# Fitting a nanobody to a helical patch and a strand edge

The surface we are looking at has two parts: a helical patch where small hydrophobic side chains lie among glutamines, and a neighbouring strand whose backbone is open to hydrogen bonding. It belongs to an antibiotic biosynthesis monooxygenase from the Pseudomonas syringae group.

Here is the target: MNTQVKPIVLIAVLKARPGKEAALKEALLTLVEPSRSEPGNIEYVLFEKSDEAGTFYMRECFEHQAALDAHVATAHYQQFSAAAGELLATPPQLIFLDQVSH

And here is our starting nanobody: EVQLVESGGGLVQPGGSLRLSCAASGFTSSILVTGWFRQAPGQEREFVALINSKGDYIDYSDSARGRFTISRDNAKNTVYLQMNSLKPEDTGVYFCAATVLIRGDNYTLTTYWGQGTQVTVSS

Predicted structure:
């Protein structure tokens, strides 16, 4: 069978406003398990930058573009987004990646 | 830049109905999902309902399910929330929110908010 649909691999960069580092971490942690339960989610792993408290990276993988779109539309993501303006210094940056090792 | 204007709030008796509208303007073709949130005084903003841009994915909070219906009219760039069987607990300011993926030098995921419309369910 021809595999024409690639998984969507990305890193989301999330940076807290000054003084909101712990609150952002808690909000992002709450997002992890519901996101992993989405049918099209392959990976959802939260990291905090070792030398910069309050800067987070979410390593994400979805089966296809429609799964990423569905993730954004979920209640748990939308609840996070409602709080995000008070927590984030800037809108999340999405870095899309092509896997080159297997 | 997306601008959202809510309308349709008001005072209603318990058991009554209201229909909220969220009219979008600006770069509306970039909207991925539109949702309704509400906020009572002294409380955090809470999710009520959402609909994706195609209209084929819809979800509700537990408190809204079975009583509220979200819909969209893409020709008017407007999302509606039909609220039936209203309870005093539904009182609050209702906000429309649109989540947009902005594609420029960097991809960013941004949420735009309206100013809100008051819903009051008198006991």
């Amino acid at each position: 069978m021809n595999t024409q649909v690639k998984p969507i691999v990305l890193i989301a960069v999330l940076k807290a406003r000054p003084g909101k580092e712990a609150a952002l971490k808690e909000a992002l942690l709450t997002l992890v398990e519901p996101s992993r339960s989405e049918p099209g989610n392959i990976e959802y792993v939260l990291f905090e930058k070792s030398d910069e408290a309050g800067t987070f990276y979410m390593r994400e993988c979805f089966e296809h573009q429609a799964a990423l779109d569905a993730h954004v539309a979920t209640a748990h993501y939308q609840q996070f987004s409602a709080a995000a303006g008070e927590l984030l210094a800037t809108p999340p940056q999405l870095i899309f990646l092509d896997q080159v090792s297997h | 830049e997306v601008q959202l204007v809510e309308s349709g709030g008001g005072l209603v008796q318990p058991g009554g109905s209201l229909r909220l509208s969220c009219a979008a303007s600006g770069f509306t073709s970039s909207i991925l999902v539109t949702g309704w949130f509400r906020q009572a005084p002294g409380q955090e903003r809470e999710f009520v309902a959402l609909i994706n841009s195609k209209g084929d994915y819809i979800d509700y909070s537990d408190s809204a399910r079975g009583r509220f219906t979200i819909s969209r009219d893409n020709a008017k760039n407007t999302v509606y929330l039909q609220m039936n069987s209203l309870k005093p607990e539904d009182t609050g300011v209702y906000f429309c929110a649109a989540t947009v993926l902005i594609r420029g030098d960097n991809y960013t995921l941004t949420t735009y908010w309206g100013q809100g419309t008051q819903v009051t369910v008198s006991s």

Every structure and every effect on binding here is a model's prediction, not a laboratory measurement. Residues are numbered sequentially along each chain, without an antibody numbering scheme.

At the outset, the binder covers the helical patch with CDR1, CDR2, part of CDR3 and three framework aromatics, Phe37, Phe47 and Trp113. Its CDR3 residues 106 to 109 run alongside the strand. Each round makes one mutation in the current lead, the best design so far.

## CDR3 beside the strand

We begin with N106H in CDR3, whose predicted interface is likely as good as the starting design's. The binder's Asn106 rests against the target's Gln93 and hydrogen-bonds to it. Histidine keeps only the packing, which suggests that the bond is dispensable.

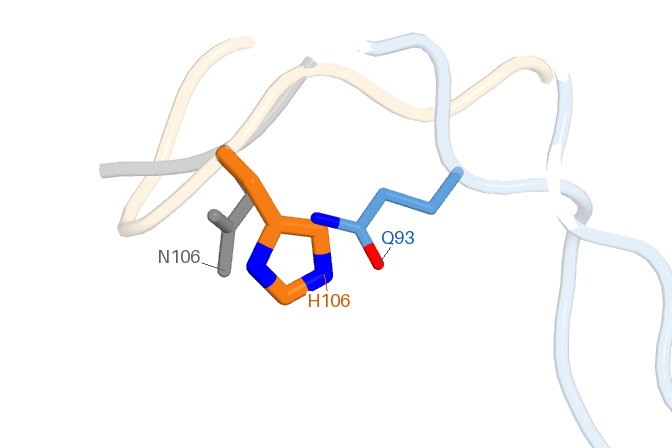
N106H beside Gln93, with the old side chain in gray, the new one in orange and the target's residues in blue. Each close-up shows one of several predicted models, with close polar atoms joined by dashes; the text goes by what most predictions agree on, which may be fewer bonds.

With N106Y, predicted binding appears diminished. Tyrosine also packs against Gln93 without the hydrogen bond, but elsewhere the binder's Phe47 loses the target's Gln79. Perhaps the larger ring shifts how the nanobody sits.

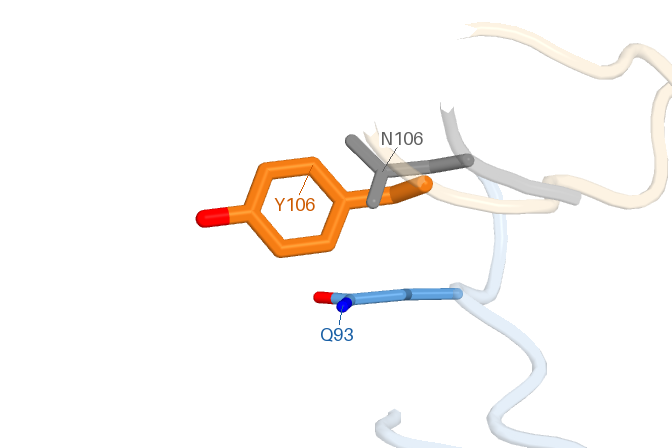
N106Y beside the target's Gln93.

With L101I, also in CDR3, the binder is expected to underperform the current lead. Leucine only grazes the target's Leu94, yet isoleucine cannot be placed with confidence. So faint a contact does not explain the loss.

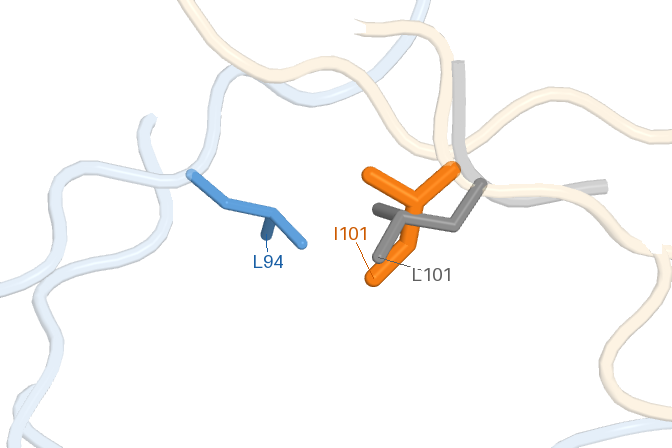
L101I near the target's Leu94.

## CDR1 on the helical patch, CDR3 along the strand

Variant V33N, in CDR1, behaves in the model as a compromised binder. Valine sits against the target's Ala73, while asparagine finds no reliable position. A polar amide is probably a poor partner for alanine's methyl group.

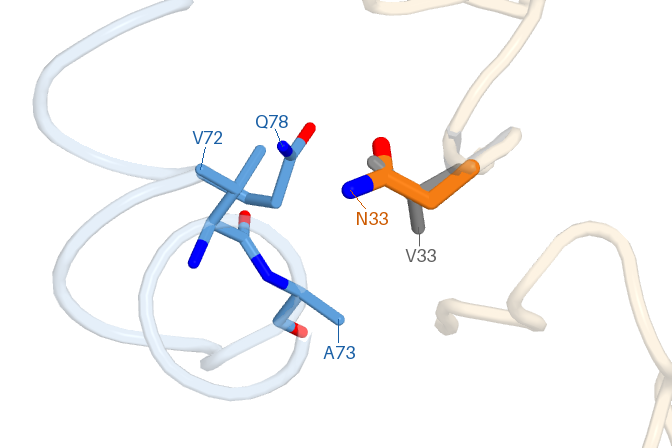
V33N laid onto the earlier design's pose, with the target's Val72, Ala73 and Gln78.

For N106I, the computed interface is likely on a par with the current lead's. Like histidine, isoleucine keeps contact with the target's Gln93 and gives up the hydrogen bond. We stay with the starting design.

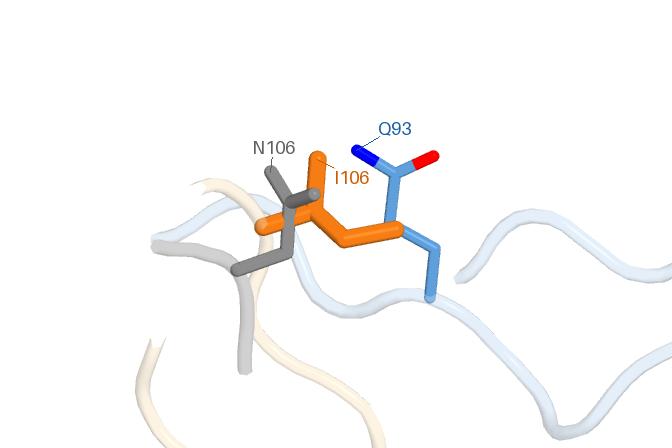
N106I beside the target's Gln93.

In the presence of T108D, modelled binding appears weaker. This CDR3 threonine leans on the target's Pro92, whereas aspartate's placement is uncertain. A charge may be costly beside that nonpolar ring.

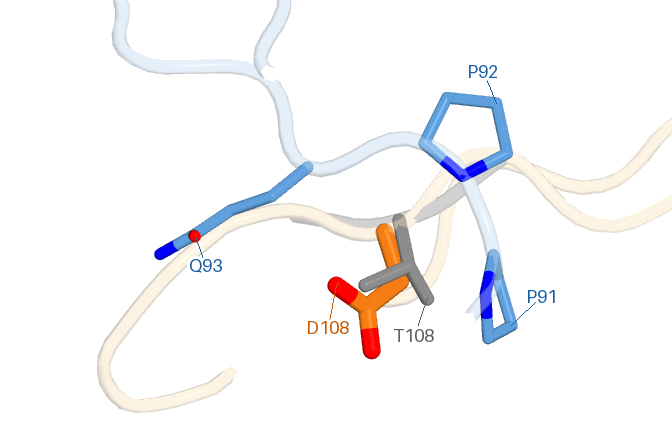
T108D with the target's Pro91, Pro92 and Gln93.

With V33T in place, the binder is predicted to fall far behind the current lead. Valine's contact with the target's Ala73 gives way to an unsettled pose. Threonine has nearly the same shape, with a hydroxyl replacing a methyl, so the likely problem is polarity.

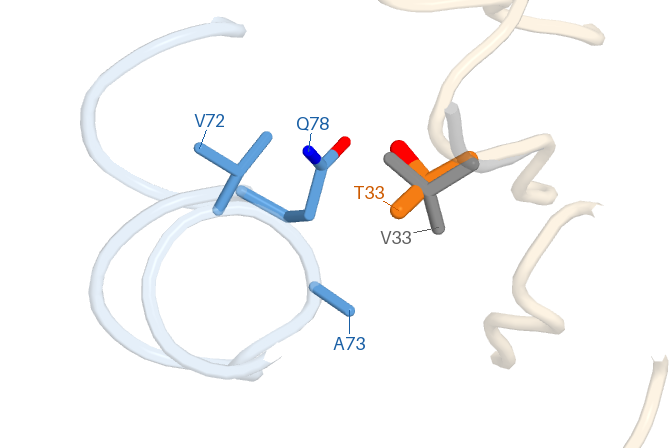
V33T laid onto the earlier design's pose, with the target's Val72, Ala73 and Gln78.

## Between helix and strand

Variant L109I, in CDR3, is modelled as equivalent to the current lead. Leucine touches the target's Tyr77 and makes a backbone-to-backbone hydrogen bond with Pro92. Isoleucine keeps both and adds packing against Val72, Pro92 and Leu94. Notice that more contacts need not mean a better prediction.

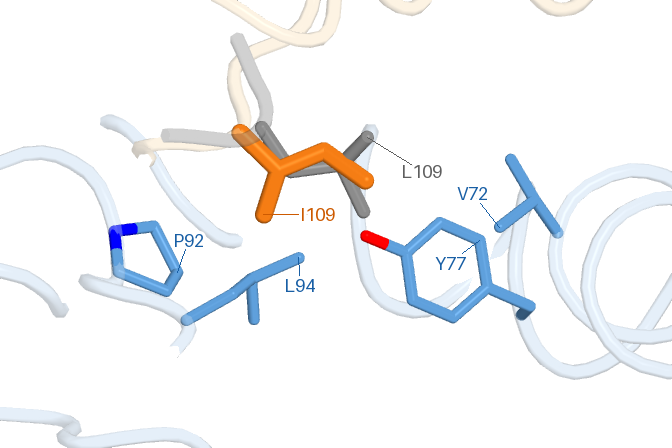
L109I among the target's Val72, Tyr77, Pro92 and Leu94.

The predicted interface for T99V, in CDR3, is likely worse than the current lead's. Threonine packs against the target's Val72 and hydrogen-bonds to Gln78, while valine has no dependable pose. With the shape nearly preserved, we can infer that the hydroxyl matters.

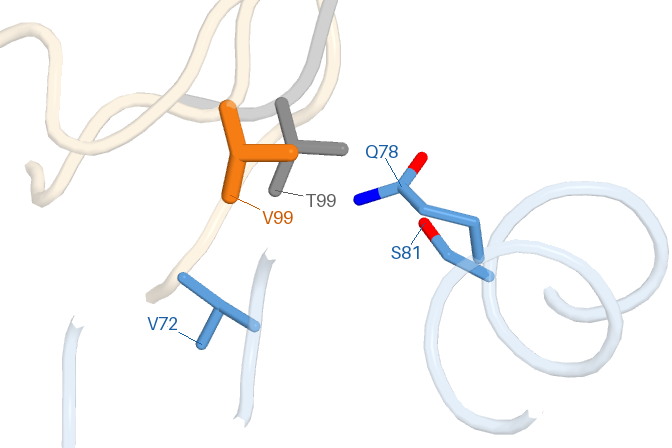
T99V with the target's Val72, Gln78 and Ser81.

With T99Q, computed binding appears greatly diminished. The model no longer supports the contacts with the target's Val72 and Gln78 with any confidence. Glutamine can form hydrogen bonds but is longer, so this position seems to need a short reach as well as polarity.

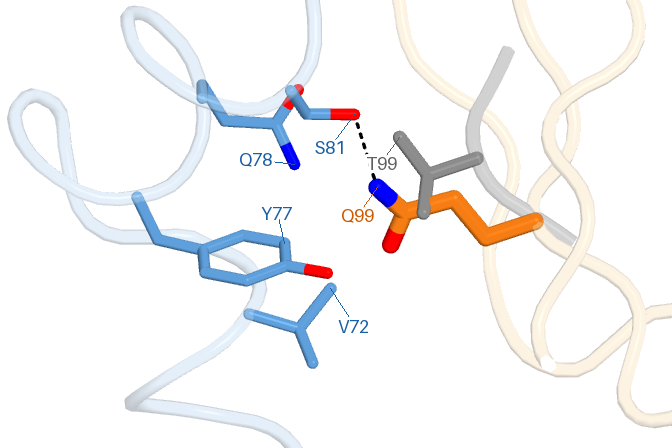
T99Q with the target's Val72, Tyr77, Gln78 and Ser81.

Carrying L109F, the binder is expected to match the current lead. On the target, phenylalanine trades Tyr77 and the Pro92 backbone bond for packing against Leu68, Val72 and Leu94. Meanwhile the binder's Thr108 gains a hydrogen bond to the Pro92 backbone, which may compensate.

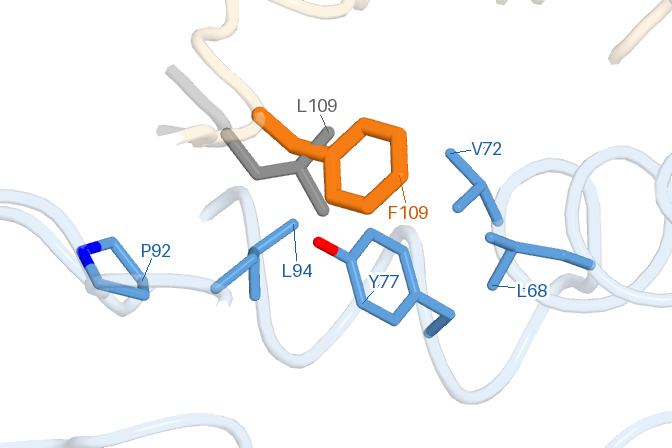
L109F among the target's Leu68, Val72, Tyr77, Pro92 and Leu94.

## CDR1 facing the target's Ala73

Variant V33F comes out of the prediction as a badly compromised binder. Where valine meets the target's Ala73, phenylalanine finds no convincing fit. The ring is hydrophobic but presumably too large, so together with asparagine and threonine it points to a need for something small and nonpolar.

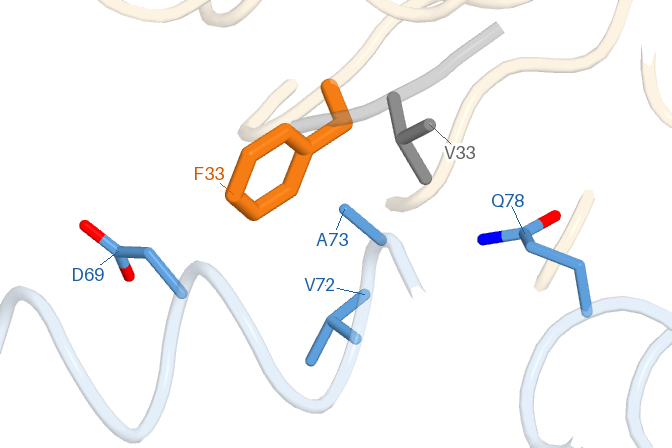
V33F with the target's Asp69, Val72, Ala73 and Gln78.

## The strand pairing

For Y107T, in CDR3, the predicted interface is likely better than the current lead's, and we carry the mutation forward. Threonine keeps tyrosine's backbone hydrogen bond with the target's Leu94 and its contact with Phe96, but loses the packing against Leu94. Threonine's preference for strand conformations may help, though the contacts alone do not explain the gain.

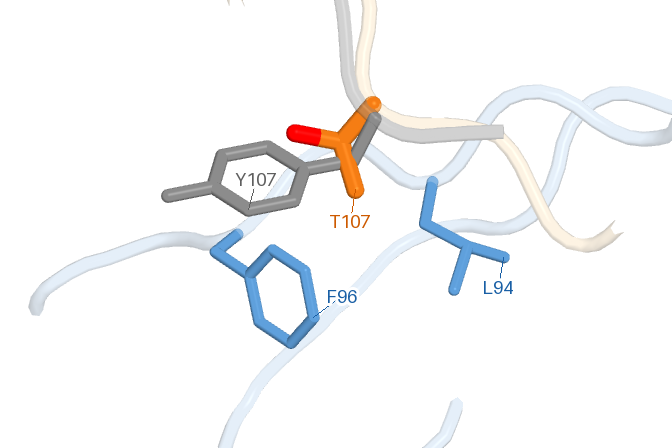
Y107T beside the target's Leu94 and Phe96.

When N106I is tried on this background, modelled binding appears enhanced, and it joins Y107T in the current lead. Isoleucine again touches the target's Gln93 without asparagine's hydrogen bond, and the binder's Thr107 loses contact with the target's Phe96. Neither change explains the improvement. The same mutation is neutral beside the binder's original Tyr107, so its value seems to depend on its neighbour.

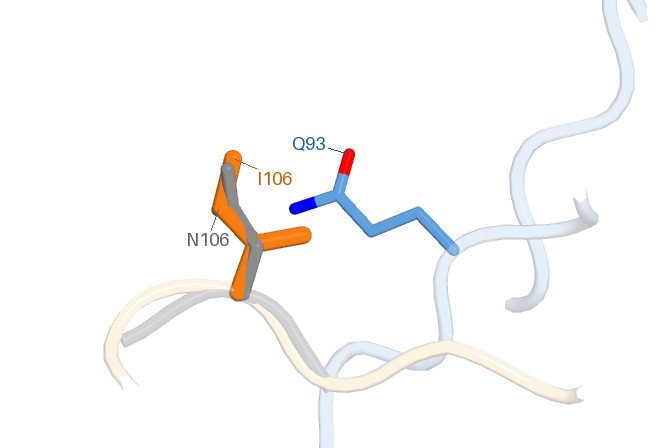
N106I next to the target's Gln93.

With L109M in place, the binder is predicted to trail the current lead by a wide margin. In this lead, leucine nestles against the target's Val72, Tyr77 and Leu94. Methionine retains only Leu94 and the backbone bond to Pro92. Its flexible chain probably fills the space less well, and a new hydrogen bond from the binder's Thr111 to the target's Ser81 does not make up the difference.

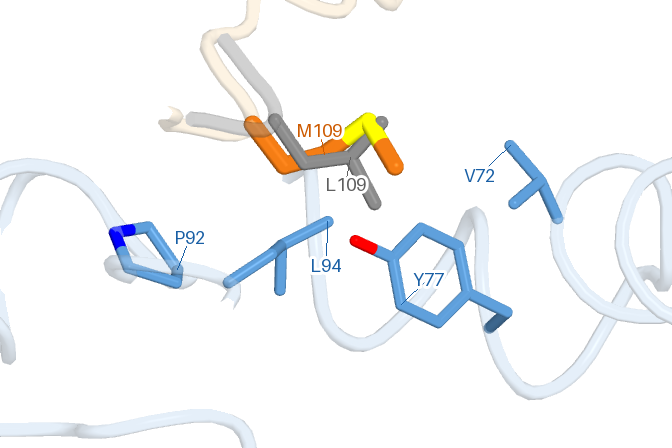
L109M among the target's Val72, Tyr77, Pro92 and Leu94.

## CDR2 and CDR1 at the rim

Variant I58T, in CDR2, behaves in the model as an improved binder and becomes the current lead. Neither side chain makes a lasting contact with the target. However, the binder's Phe47 picks up the target's Gln78, and the binder's Leu50 picks up the target's Thr74, so the effect may be indirect.

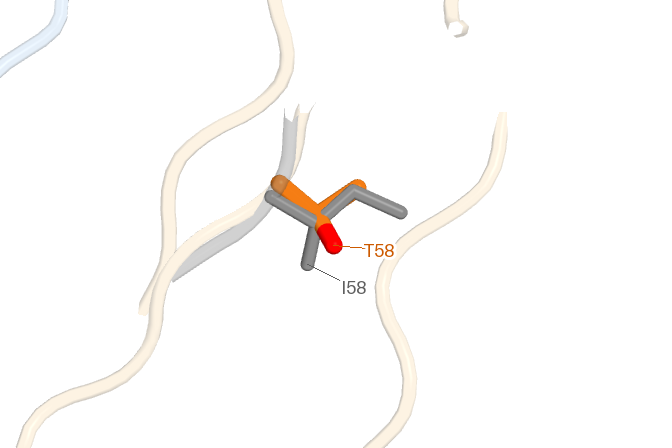
I58T, with no target residue close enough to be drawn.

The computed interface for L32K, in CDR1, is likely equal to the current lead's, so leucine stays. Lysine exchanges packing against the target's Val72 for a salt bridge with Asp69, and the binder's Val33 gains contact with the target's Gln78. The gains and the loss plausibly cancel.

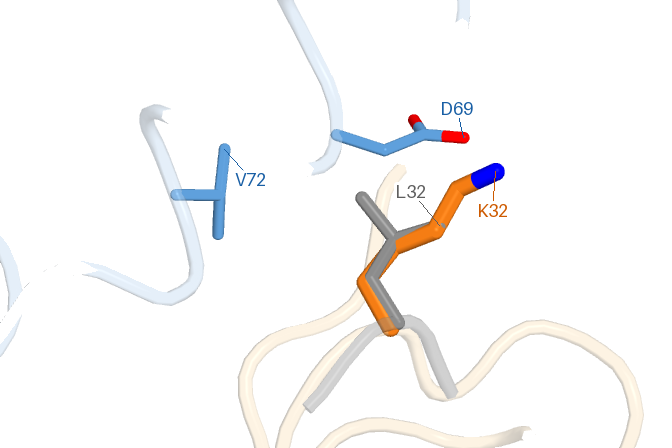
L32K with the target's Asp69 and Val72.

## The whole interface

The best design combines I58T, N106I and Y107T. It is predicted to be far better than the start, and its interface is modelled with confidence.

Here is its sequence: EVQLVESGGGLVQPGGSLRLSCAASGFTSSILVTGWFRQAPGQEREFVALINSKGDYTDYSDSARGRFTISRDNAKNTVYLQMNSLKPEDTGVYFCAATVLIRGDITTLTTYWGQGTQVTVSS

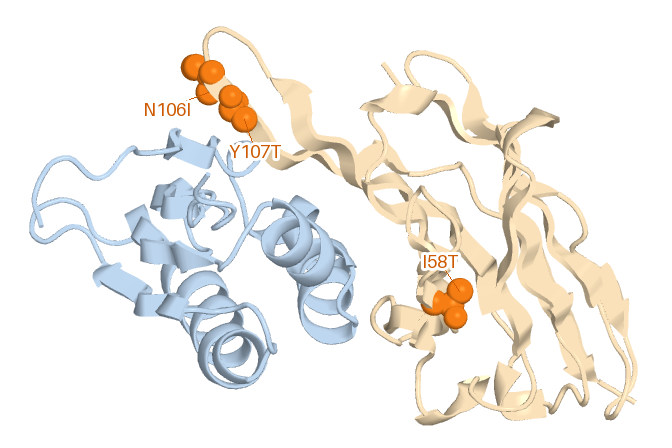
The final complex, with the target in pale blue, the binder in pale orange and the side chains changed by I58T, N106I and Y107T as orange spheres.

So what does this target want? On the helical patch, the predictions favor a small nonpolar residue at binder position 33, against the target's Val72 and Ala73, and a short hydroxyl-bearing one at 99, bonded to Gln78. The binder's Phe37, Phe47, Leu50 and Trp113 supply the surrounding packing, though no round tests them.

Along the strand, they favor backbone pairing from binder positions 107 and 109 to the target's Leu94 and Pro92. The preferred side chains are isoleucine at 106 together with threonine at 107, and leucine at 109, where isoleucine and phenylalanine do as well in the starting background. Away from direct contact, they prefer threonine to isoleucine at 58.

They argue against polarity or bulk at 33, a missing hydroxyl or a longer chain at 99, isoleucine at 101, tyrosine at 106, aspartate at 108 and methionine at 109.